Substitutions in a minibinder against a bacterial Hsp90 ATPase activator homologue

The target is a bacterial Activator of Hsp90 ATPase homologue 1/2-like C-terminal domain-containing protein.

Target sequence: MAEHAARHQVCVRHTIGAPAAEVFDAWLDANLLAQWMKTRAFTHATAECDAREGGAFEIVMHAPDGAIHHSGQYLTIDRPHKLVFTWRSPATGQRDSLVTVEFFGHAGSTEVVVTHRQLPGQTYESHIDGWGDVLILLAQLLPH

Starting binder sequence: MEEPLERIESRYEFAIMMYNQNKKKDPNSKKVKDYKKMIKELKKLIKEFKKNPSEEKVKKFKEIKEKYKHLLNI

Here is the predicted structure of the unmutated complex.
Amino acid sequence: MAEHAARHQVCVRHTIGAPAAEVFDAWLDANLLAQWMKTRAFTHATAECDAREGGAFEIVMHAPDGAIHHSGQYLTIDRPHKLVFTWRSPATGQRDSLVTVEFFGHAGSTEVVVTHRQLPGQTYESHIDGWGDVLILLAQLLPH
Amino acid sequence: MEEPLERIESRYEFAIMMYNQNKKKDPNSKKVKDYKKMIKELKKLIKEFKKNPSEEKVKKFKEIKEKYKHLLNI
């Protein structure tokens, strides 16, 4: 039986073949974000970020049938261990939600754990798949 | 890991939310038509799953998600 928190949060993990600092930095670099921060629904992304605690970001995912805006604010930037930011999009019901990303380095690889909280209950299954897509693209971007 | 029916129901409800949002913006768009189709397919699968759960129906859910992968948003 799933806990009640599971309806309002998602946890997705992926191991990336790069050191923790490199993987962490890809979340705060607008040029890198534009390359990997999207699902398979989109052809490309554009990003702007003020990569400091309290700084805002915008990520726009583009497809032939339109663009989807994602926005938020960095709350914690603890390089290279932990990143916390808010996340708002049509897929969150246009409501602020909370994303925590943790980075666990192991022998030149990094396990990335994305925990997305405060999601509307109907959105959790889509965010499991969506963060899965996003992390696969990040892993493809950073192989060494 | 959550039960398969709960995951299917969540995606069904998500598709309804996204349909309603997109319908407000452009009621005649291909995206609105695709959400409507996805909702219909998921509703049918939910009824079939409740009647007789099976691994084949879990596979069908994955096929529906792949068919409509262009609708996956975060």

All structures and binding effects here are computed, and only experiments could confirm them.

Trial 1 makes p.Ser10Asn in the binder's first helix, for a predicted gain. Serine hydrogen-bonds to the target's backbone at Gln122 and Glu125. Asparagine bonds to the backbone at Gly121, Tyr124 and Glu125, and lies against Gln122, Tyr124 and Glu125. Its longer side chain, which both donates and accepts hydrogen bonds, probably suits the exposed backbone at the start of this target helix. The variant becomes the incumbent, the design against which new substitutions are judged.

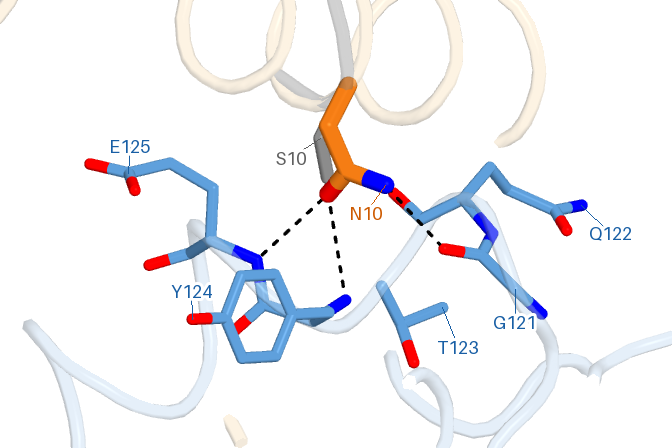
Binder p.Ser10Asn beside target Gly121 to Glu125, with the old side chain gray, the new one orange and target residues blue. Only one of the repeated predictions is pictured each time, with dashes for its possible hydrogen bonds; some don't hold up in repeat predictions, and the text doesn't count them.

Trial 2 pairs p.Phe61Leu with p.Lys65Glu in the third helix, and the result is a large predicted loss. In the incumbent, Phe61 rests against the target's Glu125, while Lys65 forms salt bridges with target Glu125 and Asp129. The variant cannot be placed reliably. Charge repulsion is a plausible cause, although the smaller side chain at 61 may also contribute.

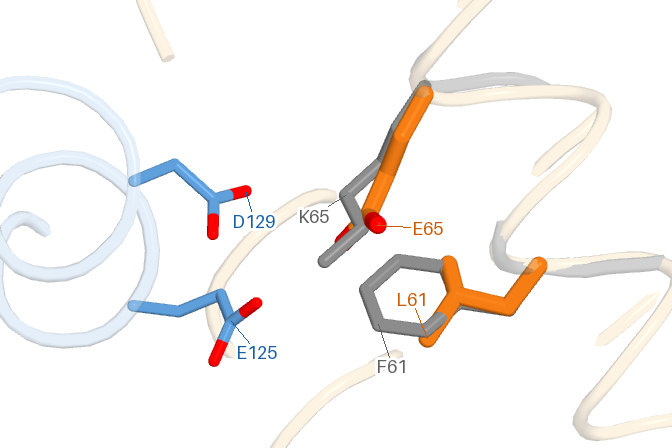
Binder p.Phe61Leu and p.Lys65Glu near target Glu125 and Asp129, overlaid on the incumbent's pose.

In trial 3, p.Arg11Tyr and p.Leu72Tyr bring a large predicted loss. Tyr11, in the first helix, still touches the target's Glu125 and Ser126 but cannot reproduce arginine's salt bridges to Glu125 and Asp129. In the binder's C-terminal loop, Tyr72 gives up a backbone hydrogen bond to target Thr39 and bonds to Arg40 and Asp133 instead. The new bonds apparently fail to compensate, but the two effects cannot be separated.

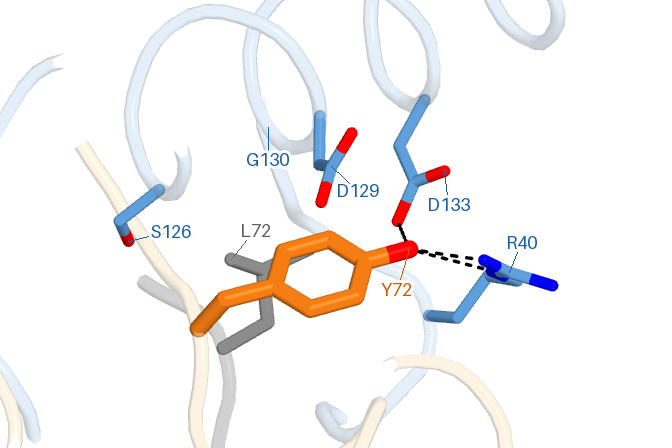
Binder p.Leu72Tyr among target Arg40, Ser126, Asp129, Gly130 and Asp133.

Trial 4 changes the first helix with p.Arg7Tyr and p.Arg11His, giving a large predicted loss. Both arginines pair with the target's Glu125 in the incumbent. The variant binds differently in the model, with Tyr7 against target Ala63, Pro64 and Asp65, and His11 against Ala41. The positive charges may therefore help to set the binder's orientation.

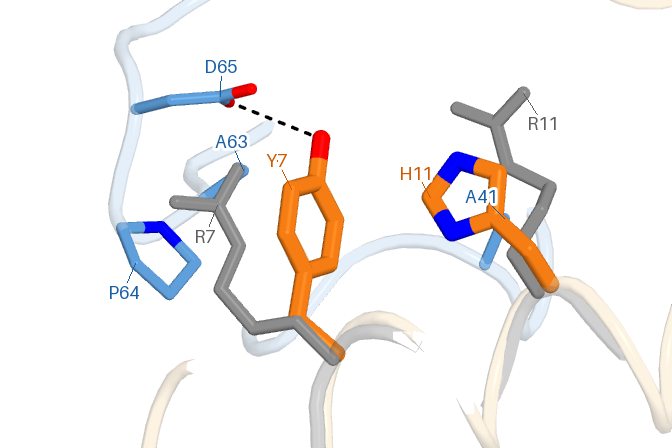
Binder p.Arg7Tyr and p.Arg11His with target Ala41, Ala63, Pro64 and Asp65, the old binder overlaid on the new pose.

Trial 5, p.Glu2Tyr in the binder's N-terminal loop, produces a large predicted loss. Glu2 touches and hydrogen-bonds to the target's Tyr124, whereas the variant has no dependable binding arrangement. A bulky neutral ring may be a poor stand-in for the carboxylate, and even a terminal residue seems to matter here.

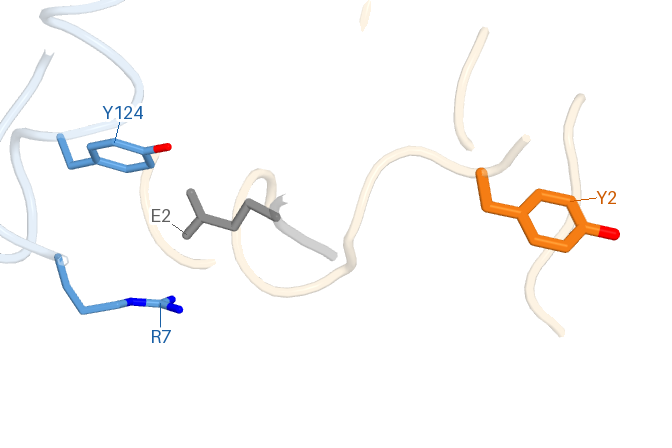
Binder p.Glu2Tyr near target Arg7 and Tyr124, overlaid on the incumbent's pose.

For trial 6, p.Glu6Arg and p.Glu13Gln in the first helix yield a large predicted loss. Glu6 has no persistent partner on the target, and Glu13 only grazes target Gln122, yet the variant's position becomes uncertain. The contacts do not explain this result.

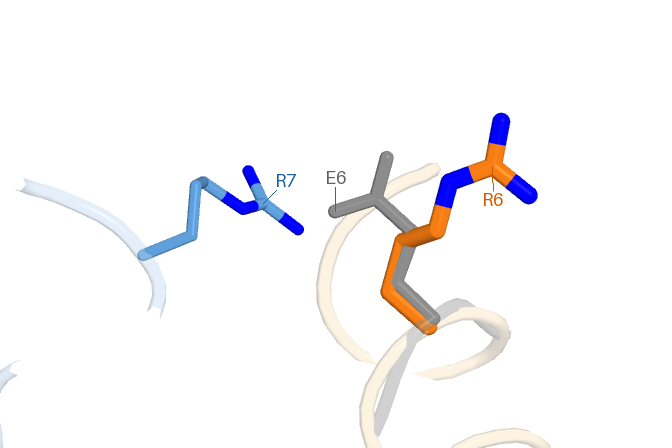
Binder p.Glu6Arg near the target's Arg7, overlaid on the incumbent's pose.

Trial 7 combines p.Arg7Ala with p.Leu72Met, at a large predicted loss. Alanine hardly reaches the target's Glu125, and the salt bridge disappears. Met72 keeps the backbone bond to target Thr39 and stays against Asp129, but trades Ser126 and Gly130 for contact with Thr39 and Asp133. The binder's Asn73 also leaves target Phe42 and makes a backbone bond to Ser126. Either the missing charge or the rearranged loop could be responsible.

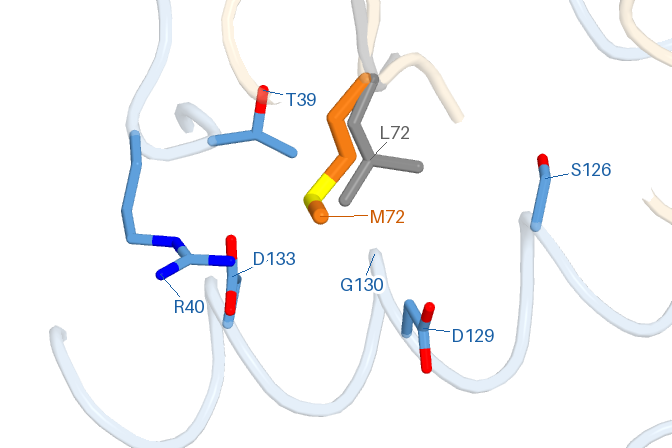
Binder p.Leu72Met among target Thr39, Arg40, Ser126, Asp129, Gly130 and Asp133.

In trial 8, p.Glu13Asn with p.Leu72Tyr leads to a large predicted loss. Glu13 contributes little direct contact, while Leu72 sits against the target's Ser126, Asp129 and Gly130. No trustworthy placement emerges for the variant. Tyrosine may be too bulky at 72, though neither trial containing it tests it alone.

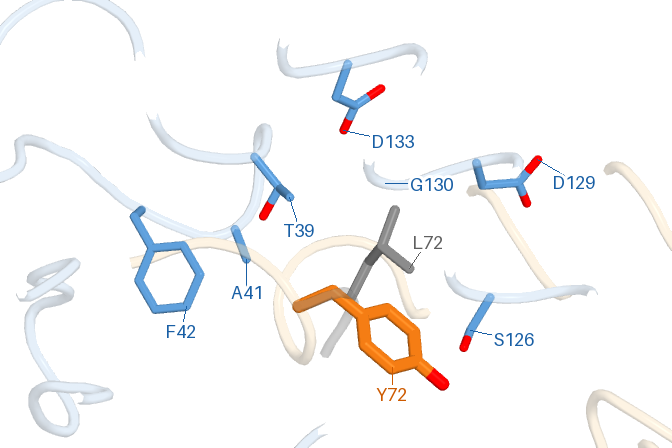
Binder p.Leu72Tyr near target Thr39, Ser126, Asp129 and Gly130, overlaid on the incumbent's pose.

Trial 9 places p.His70Pro near the end of the binder's third helix, with a predicted loss. Both side chains merely brush the target's Ala41, so the contacts offer no explanation. Proline lacks a backbone amide hydrogen and restricts the chain, which might disturb the helix leading into the C-terminal loop.

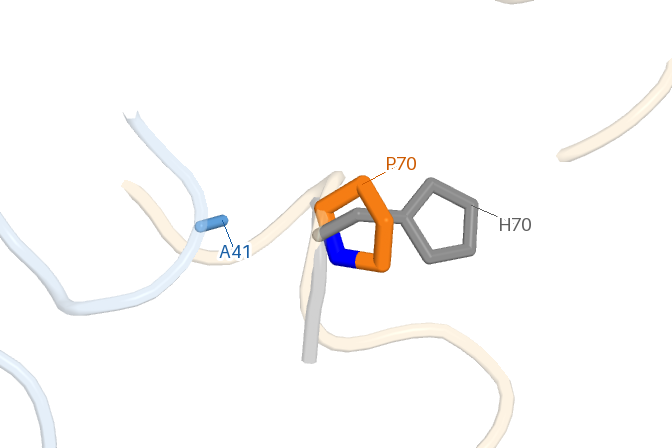
Binder p.His70Pro beside target Ala41.

Trial 10 makes p.Lys65Arg alone, and a large predicted loss follows. Lysine bridges the target's Glu125 and Asp129, but with arginine the model cannot settle on a binding arrangement. Since the charge is preserved, this site probably also depends on lysine's slimmer shape and compact amino group.

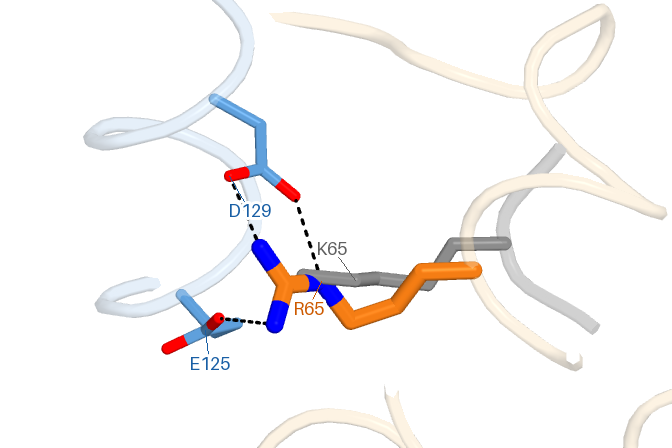
Binder p.Lys65Arg beside target Glu125 and Asp129.

Trial 11 joins p.Glu66Tyr to p.Ile74Val, for a large predicted loss. Tyr66, in the third helix, loses glutamate's salt bridge to the target's Arg40. Ile74, the binder's last residue, nestles among target Met61, Trp87, His127, Gly130 and Trp131, with backbone bonds to Trp87, Ser89 and His127. The shorter valine loses those bonds and its contact with methionine and the tryptophans, bonding through its backbone to target His70 instead. The binder's Leu72 also lets go of target Thr39, Ser126 and Asp129. The loop seems to lose its anchor, but the broken salt bridge may matter too.

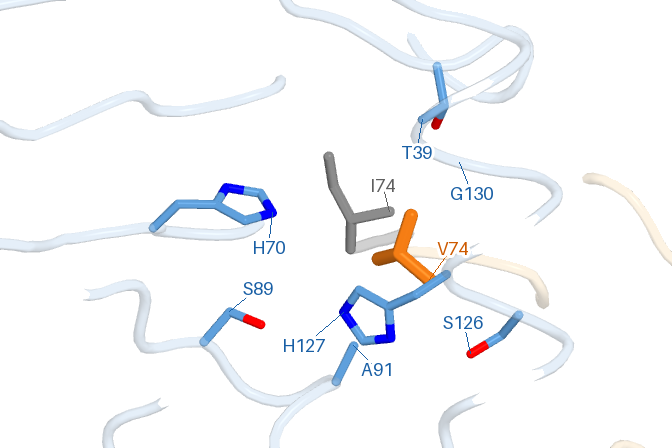
Binder p.Ile74Val among target Thr39, His70, Ser89, Ala91, Ser126, His127 and Gly130.

With p.Gln21Phe in the first helix, trial 12 registers a large predicted loss. Gln21 lies against the target's Pro90 and hydrogen-bonds to its backbone. Phenylalanine's side chain cannot supply that bond, and the variant is not placed with any certainty. This loop of the target appears to favor a polar partner here over a larger hydrophobic one.

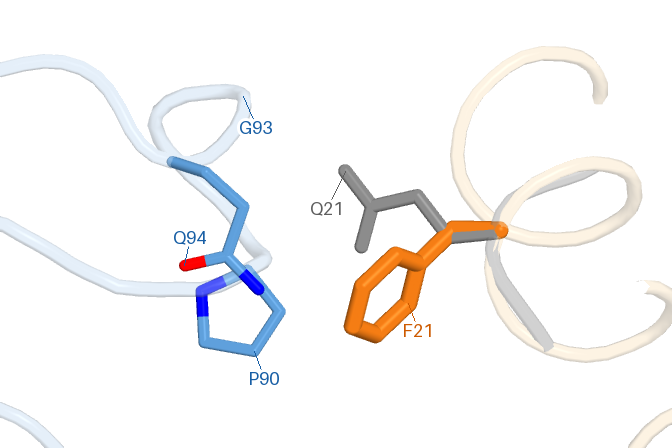
Binder p.Gln21Phe near target Pro90, Gly93 and Gln94, overlaid on the incumbent's pose.

Trial 13 tests p.Arg7Asn by itself and returns a large predicted loss. Asparagine is too short and lacks the charge to replace arginine's salt bridge with the target's Glu125, and the binder's placement becomes unreliable. This isolated change supports the inference, consistent with the tyrosine and alanine variants, that position 7 needs a long, positive side chain.

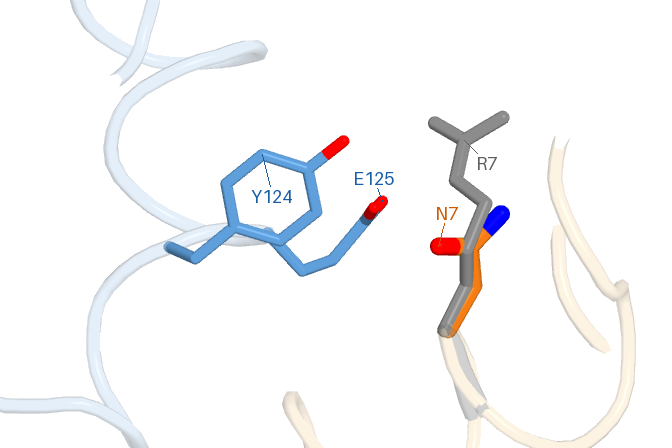
Binder p.Arg7Asn near target Tyr124 and Glu125, overlaid on the incumbent's pose.

In trial 14, p.Glu2Arg and p.Phe14Ile amount to a large predicted loss. The incumbent's Glu2 bonds to target Tyr124, and its Phe14, in the first helix, covers target Ala91, Thr123 and Ser126. The variant finds no credible arrangement. Isoleucine may cover that surface less well than a flat ring, but replacing Glu2 was already costly in trial 5.

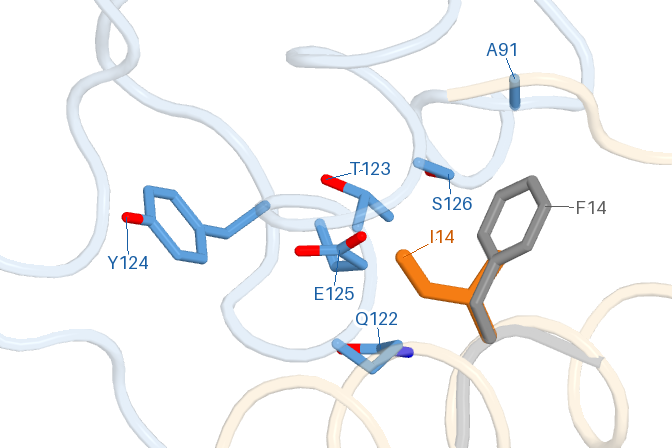
Binder p.Phe14Ile near target Ala91, Thr123 and Ser126, overlaid on the incumbent's pose.

Trial 15 couples p.Glu6Gln with p.Lys65Arg, and the outcome is a large predicted loss. Glu6 has no lasting target contact, whereas Lys65 pairs with the target's Glu125 and Asp129. The variant's position is unresolved, as it is with arginine alone, so the change at 65 could account for the result.

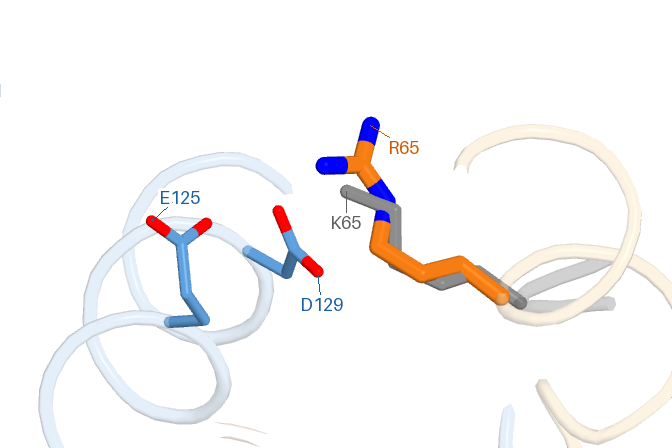
Binder p.Lys65Arg beside target Glu125 and Asp129.

Trial 16 applies p.Asn10Ser and p.Ala15Val to the first helix, causing a large predicted loss. Serine bonds to the target's backbone at Gln122, in place of asparagine's bonds at Gly121, Tyr124 and Glu125. Neither residue at 15 steadily touches the target. The reversal agrees with trial 1, although valine, which favors helices less than alanine does, may add to the cost.

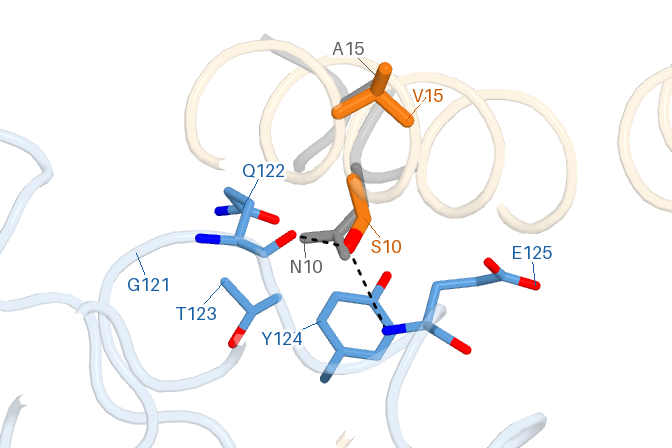
Binder p.Asn10Ser and p.Ala15Val, with target Gly121 to Glu125.

Trial 17 alters the C-terminal loop with p.Leu72Gln and p.Asn73Val, for a predicted gain. Gln72 keeps the backbone bond to the target's Thr39 and adds hydrogen bonds to the side chain and backbone of Ser126. Val73 retains contact with target Phe42, reaches Ala91 and makes a backbone bond to Ser126. A polar amide beside serine and a hydrophobic group beside phenylalanine both seem better matched, though neither can take sole credit. Both substitutions enter the incumbent.

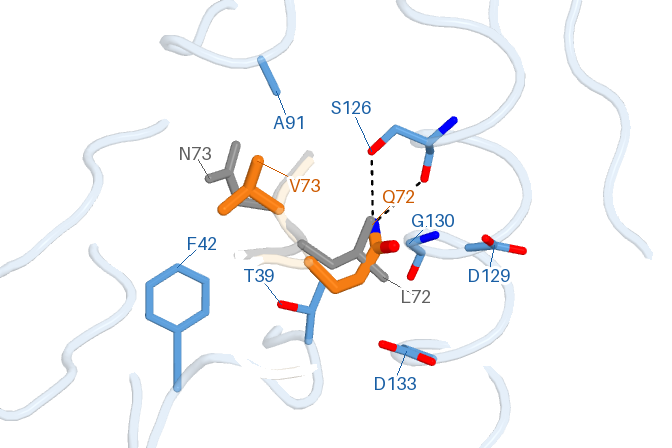
Binder p.Leu72Gln and p.Asn73Val among target Thr39, Phe42, Ala91, Ser126 and Asp129.

In trial 18, p.Asn20Glu and p.Lys69Val give a predicted gain. Position 20, in the first helix, has no regular target contact before or after. Lys69, in the third helix, holds a positive charge close to the target's Arg40, and valine keeps the contact without that repulsion. This relief is a plausible explanation, but a contribution from Glu20 cannot be excluded. The binder's Val73 loses its backbone bond to target Ser126. The pair is carried forward.

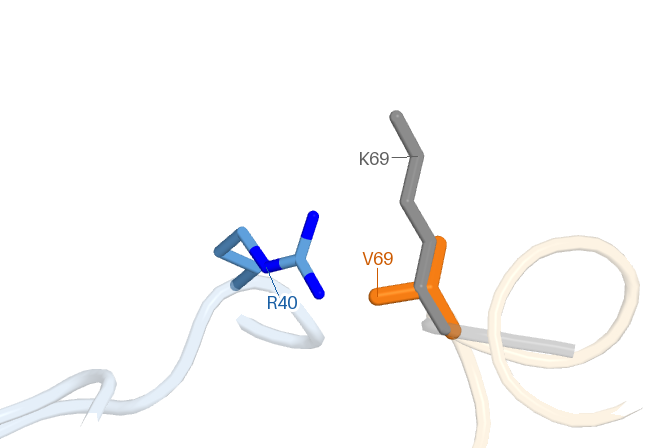
Binder p.Lys69Val beside target Arg40.

Trial 19 makes p.Leu71Val at the end of the third helix, resulting in a predicted loss. Each residue only skims the target's Ala41, so the contacts leave the difference unexplained. Valine's branching near the backbone may suit the helix less well. Leucine stays.

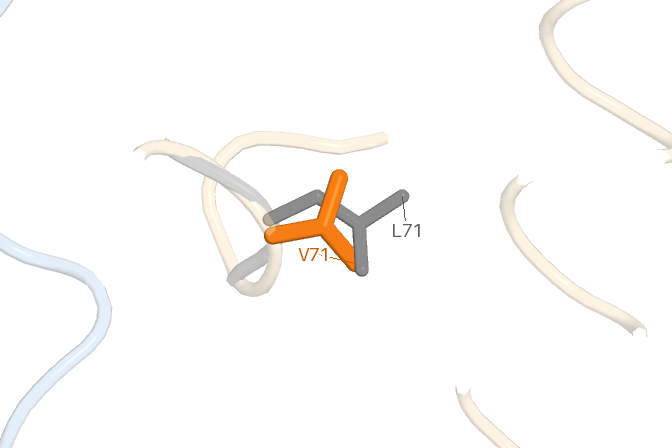
Binder p.Leu71Val, with no target residue close enough to be drawn.

The best design is the incumbent from trial 18, carrying p.Ser10Asn, p.Asn20Glu, p.Lys69Val, p.Leu72Gln and p.Asn73Val. It shows a large predicted gain over the start, and its interface is modelled with confidence.

Final binder sequence: MEEPLERIENRYEFAIMMYEQNKKKDPNSKKVKDYKKMIKELKKLIKEFKKNPSEEKVKKFKEIKEKYVHLQVI

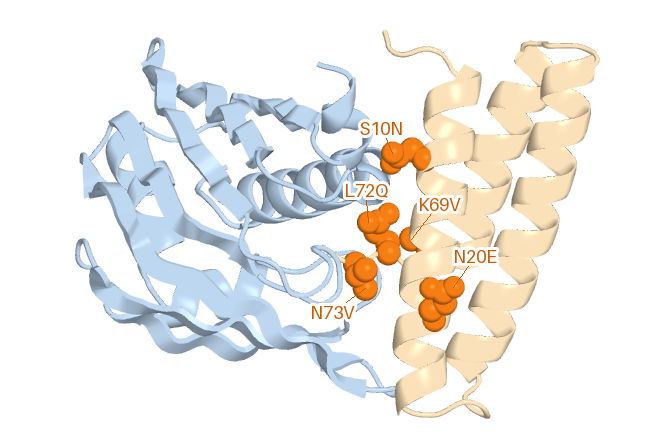
The whole final complex, with the target pale blue, the binder pale orange and side chains that differ from the start as orange spheres.

The predictions favor a binder that meets the target's acidic Glu125 and Asp129 with Arg7, Arg11 and specifically lysine at 65, with Phe61 alongside. Near the target's Arg40, they favor an acid at 66 and a neutral residue at 69. Amide side chains suit the binder's hydrogen-bonding positions: Asn10 for the target backbone from Gly121 to Glu125, Gln21 for target Pro90, and Gln72 for target Ser126. Hydrophobic Phe14, Met17 and Met18 cover the surface around target Pro90, Ala91 and Thr123, though the methionines are untested. At the binder's tail, Val73 meets target Phe42 and Ala91, and Ile74 sits against target Met61 and Trp131.

The predictions argue against removing the binder's salt bridges, swapping its Lys65 for arginine, or placing tyrosine at 2, phenylalanine at 21, proline at 70 or valine at 71. Shortening Ile74 and putting tyrosine at 72 also look risky, although both appear only alongside other substitutions.